Side-chain swaps in a minibinder against response regulator rcp1

This site on rcp1, a response regulator from Planctomycetota, posed a mixed chemical problem. An exposed strand edge offered backbone hydrogen bonds, while the helices and loops around it set aromatic and aliphatic side chains among arginines and lysines. A binder had to cover greasy surface while accommodating the charges right beside it. Nothing here was measured, and every structure and effect is a computed prediction.

Target sequence: MQRETVGRPMEVLLVEDSLMAARLTIGALKQGKIEHRMTWLTSGEEAQQFLCRQGKFVRAPQPDLVLLDLMLPGISGQELLSEIRQDDELKDIPVVIMTGTAEENVEESCRNLRVQGFLTKPINLDEFLDLVAQLKDYWKADMILPTARA

Starting binder sequence: GFEEFFESSRNDNMLWIEYRGDGIVKIKIFVGGKVYPITLYVKSMEDFNRKFDKALKLFMKLLKELQ

The 67-residue binder paired its first strand with the target's, running backbone hydrogen bonds from its L15, I17 and Y19 to target W40, M38 and H36. Its first helix lay against target F50 and the R59 loop, and its second against the target helix bearing R23, I26 and K30. Each swap was made on the best design up to that point, which I call the working design.

For F52Y, the predicted call was reduced binding. F52, in the binder's second helix, had rested against target R23 and I26, and with tyrosine there was no reliable bound arrangement. The added hydroxyl may have been buried without a partner to make up for the water it lost. F52 stayed.

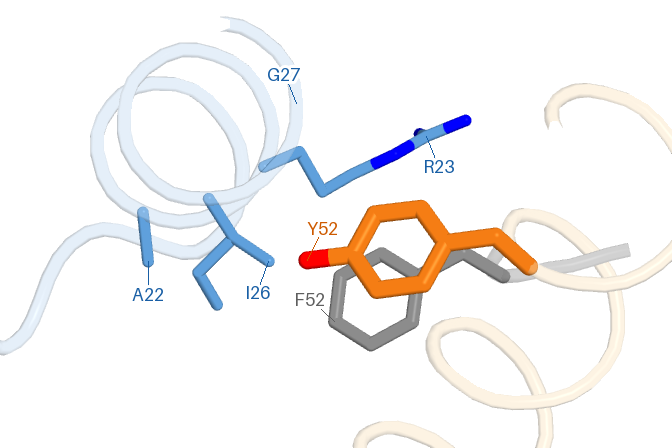
Binder swap F52Y beside target R23 and I26, with the old side chain gray, the new one orange and target residues blue. The close-ups each come from a single predicted structure, whose polar contacts are dashed; a bond that most other predictions lack is treated as absent in the text.

When N11D was introduced into the working design, predicted binding held steady. This binder loop residue only grazed target K56, whether as asparagine or aspartate. The new negative charge formed no salt bridge with the lysine, and the swap was not kept.

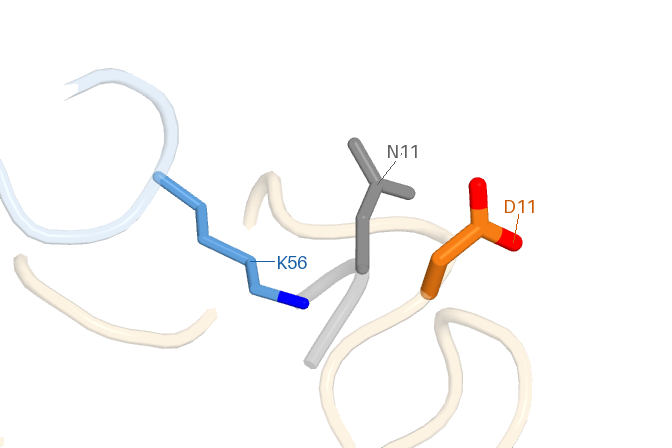
N11D near target K56, with the old binder laid onto the new pose.

Under M45Y, expected affinity stayed about level. M45, in the binder's second helix, had touched target G27, K30 and Q31. Tyrosine kept G27 and Q31 and hydrogen-bonded to the G27 backbone, but let go of K30. Elsewhere, binder F2 gained target P61, while binder W16 and Y19 lost their packing against target R37 and H36, respectively. The gains and losses plausibly cancelled, and M45 remained.

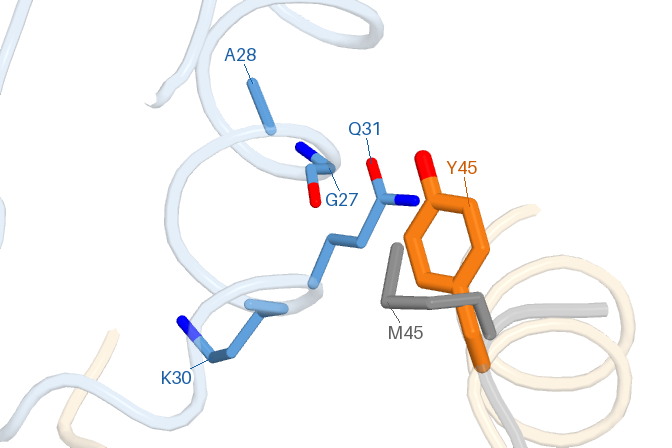
M45Y with target G27, A28, K30 and Q31.

Carrying L15V, the binder was predicted to bind worse than the working design. Its first-strand L15 had held target W40 through both backbone hydrogen bonding and side-chain contact, and the valine version could not be placed with confidence. Valine suits strands, but it may have been too short to cover the indole ring. Leucine was retained.

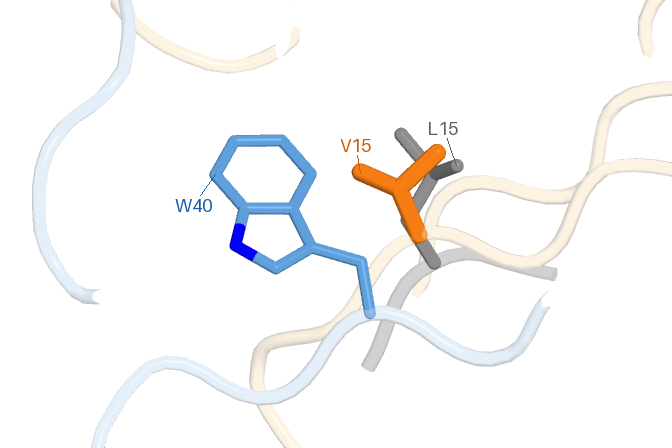
L15V next to target W40.

When Y19F was modeled, the complex was stabilized. Y19, at the end of the binder's first strand, had contacted target K30, K33 and H36. Phenylalanine kept the backbone bond to H36 and exchanged K33 for I26, so losing the hydroxyl perhaps let the ring settle toward more hydrophobic surface. The gain came even though binder F2 lost target R37 and binder F5 lost target R59 and P61. This became the working design.

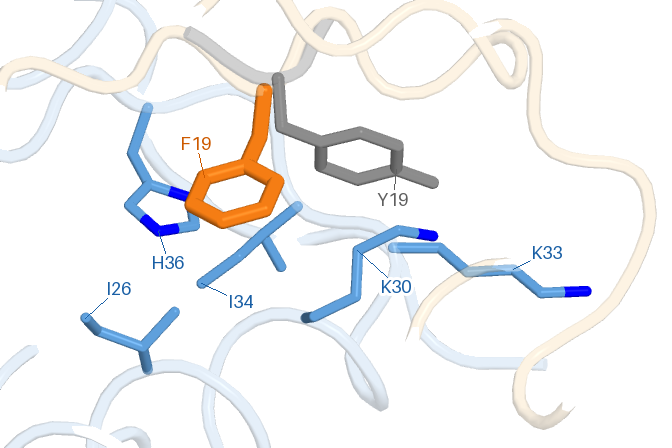
Y19F among target I26, K30, K33 and H36.

S9W underperformed the working design in predicted binding. S9, in the binder's first helix, had made no consistent contact with the target. Tryptophan reached target F50, and binder F2 regained target R37. Those added contacts did not explain the decline, though fitting in so large a ring may have carried a cost. The swap was dropped.

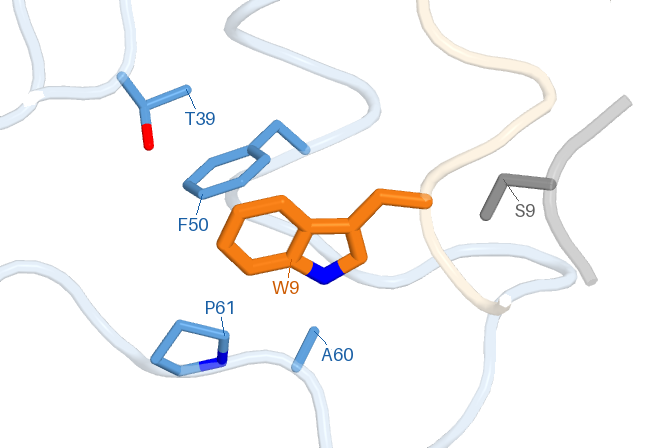
S9W near target T39, F50, A60 and P61, with the old binder laid onto the new pose.

For M14S, the prediction was sharply reduced binding. From the binder's first strand, M14 had spanned target T39, L41 and F50, and the serine design gave no dependable pose. A short polar side chain probably left that largely hydrophobic patch uncovered. Methionine stayed.

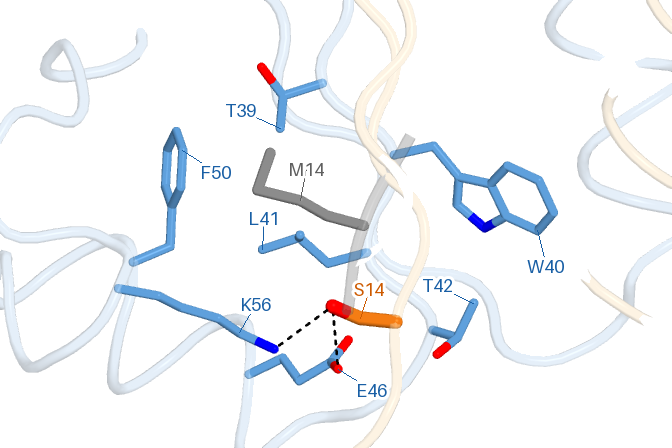
M14S with target T39, L41, F50 and their neighbors.

When F19D was introduced, predicted binding improved. The binder's aspartate gave up the ring's contact with target I26, but still touched K30 and H36, kept the H36 backbone bond and added a salt bridge to K30. Binder D12 also gained a salt bridge to target K56, while binder R20 met target P9 and came near the like-charged R37. Pairing with the lysine's charge seemed worth more than the lost hydrophobic contact, and D19 was carried forward.

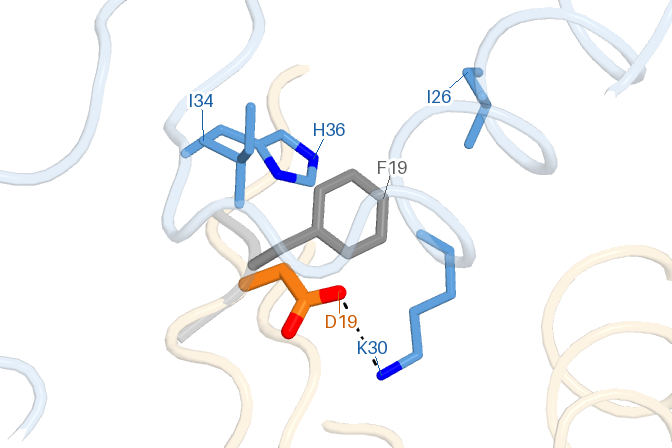
F19D beside target I26, K30, I34 and H36.

Under L15R, computed affinity fell steeply. Where the binder's leucine had lain against target W40, arginine yielded no trustworthy complex, probably because it forced a charge into a sheltered, nonpolar spot. Together with the valine result, this suggested that the position needed both reach and hydrophobicity. L15 was kept.

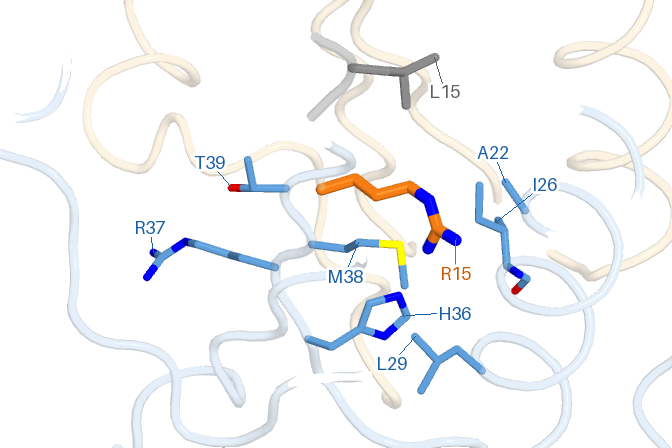
L15R laid onto the earlier design's pose, with target A22, I26, L29 and M38 among the residues drawn.

Carrying V25W, the binder was expected to bind less well. V25, in its second strand, had only brushed target K30. Tryptophan pressed against target I26, K30 and H36, and binder S9 picked up target K56, but binder D19 lost both its packing and its salt bridge with K30. The ring apparently displaced something more valuable than it supplied, so V25 remained.

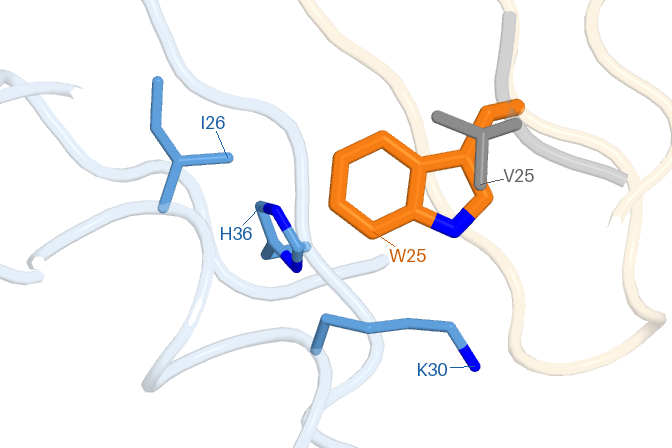
V25W against target I26, K30 and H36.

When W16E was modeled, the stability of the complex was essentially unaffected. W16, on the binder's first strand, had leaned on target R37, and glutamate formed a salt bridge there instead. However, binder E18 lost its own bridge to R37, while binder R20 was no longer near that like charge. One ion pair seemed simply to replace another, and the swap was not adopted.

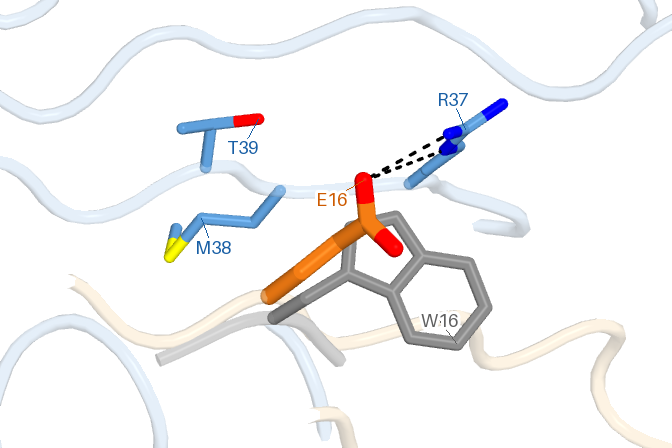
W16E alongside target R37, M38 and T39.

D19L fell far short of the working design in the predictions. Leucine could not reproduce the binder aspartate's salt bridge to target K30, and no convincing pose emerged. Lost charge was unlikely to be the whole story, since uncharged tyrosine and phenylalanine had both docked. Perhaps their flat rings fitted between target K30 and H36 in a way that branched leucine could not. D19 stayed.

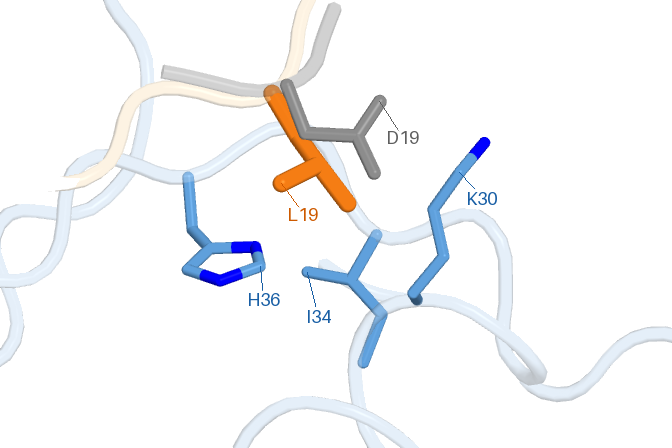
D19L near target K30, I34 and H36.

For R20N, the predicted call was no real change in binding. Binder loop residue R20 had touched target P9 while sitting close to the positive R37. Asparagine removed that likely repulsion but only skimmed target P9 and E35, so the relief may have been offset by lost contact. R20 was left in place.

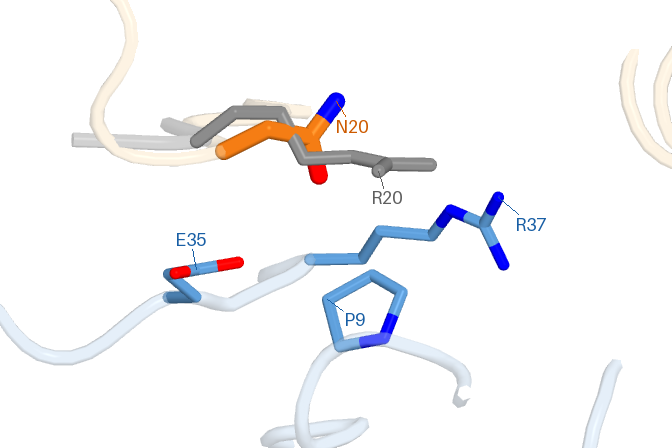
R20N with target P9, E35 and R37.

When E18W was introduced, predicted binding declined. E18, on the binder's first strand, had formed a salt bridge with target R37. Tryptophan still touched R37 and reached target P9, while binder R20 drew away from both. Unlike W16E, this swap supplied no replacement ion pair, which probably accounted for the loss. It was discarded.

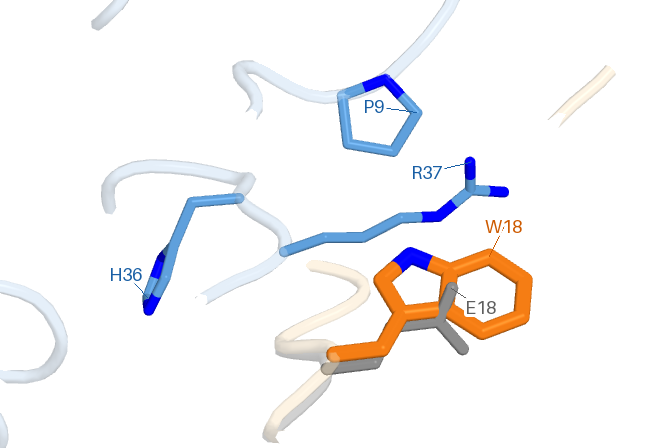
E18W beside target P9, H36 and R37.

Under I17V, modeled affinity held steady. Valine preserved this binder strand position's backbone bond and side-chain contact with target M38, but no longer reached target I26. That extra contact seemed to count for little, although nothing was gained by removing it, and I17 remained.

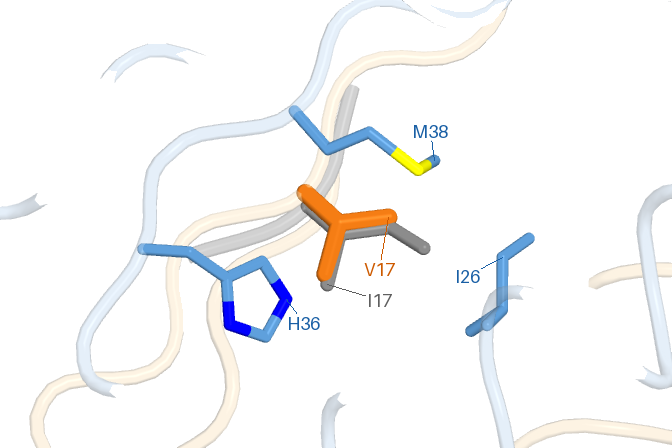
I17V among target I26, H36 and M38.

Carrying D12A, the binder was predicted to bind better than the working design. Its loop aspartate had contacted target K56 and formed a salt bridge with it, whereas alanine sat against target F57. Binder S9 now hydrogen-bonded to the K56 backbone and touched F57, and binder S8 met target R59. Giving up the ion pair apparently let the end of the first helix seat more closely. A12 joined the working design.

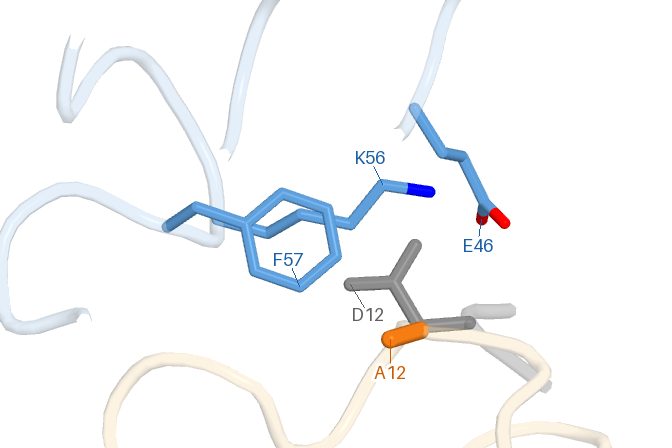
D12A near target E46, K56 and F57.

When N49Q was modeled, the complex was about as stable as before. N49, in the binder's second helix, had hydrogen-bonded to target R23, while the longer glutamine made only glancing contact with target R23 and G27. Binder D53 took up packing against R23 as binder F52 lost it, so the flexible arginine may have compensated by shifting. N49 was retained.

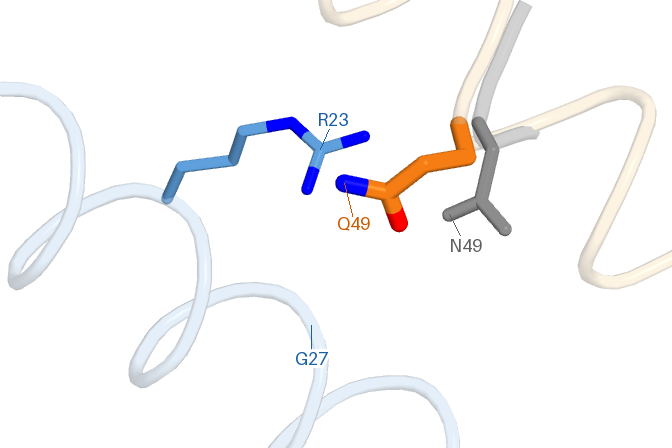
N49Q next to target R23 and G27.

The best design overall was D12A+Y19D relative to the start, with position 19 reached by way of phenylalanine. Its predicted binding was far better than the starting design's, and its interface was modeled with confidence.

Final binder sequence: GFEEFFESSRNANMLWIEDRGDGIVKIKIFVGGKVYPITLYVKSMEDFNRKFDKALKLFMKLLKELQ

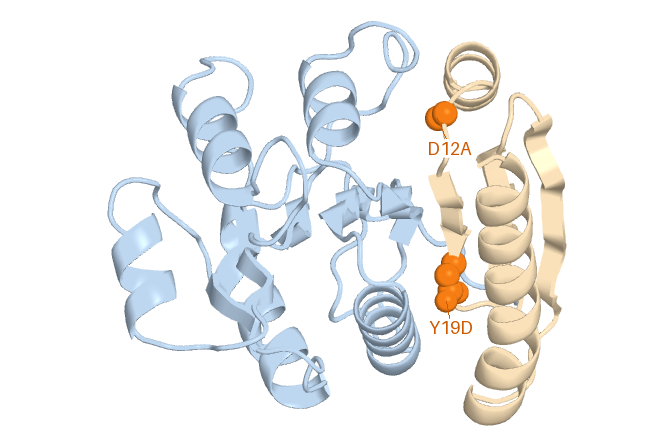
The whole final complex, with the target pale blue, the binder pale orange and the changed side chains, A12 and D19, as orange spheres.

Taken together, the predictions favored a binder strand paired through positions 15, 17 and 19 with target W40, M38 and H36, supported by well-fitted hydrophobic side chains. These were methionine at binder position 14 over target L41, leucine at 15 against target W40, and phenylalanine at 52 against target R23 and I26. Position 17 accepted either isoleucine or valine.

Acidic side chains were favored at binder position 19, facing target K30, and at 18, facing target R37. At position 12, a small alanine against target F57 did better than an aspartate paired with target K56. Binder positions 11, 16, 20, 45 and 49 each tolerated the one alternative tried. By these predictions, the things to avoid were shortening the anchors at 14 and 15, adding polarity at 14, 15 or 52, placing leucine at 19, and introducing tryptophan at 9, 18 or 25, where in the latter two cases the added bulk came at the price of a salt bridge.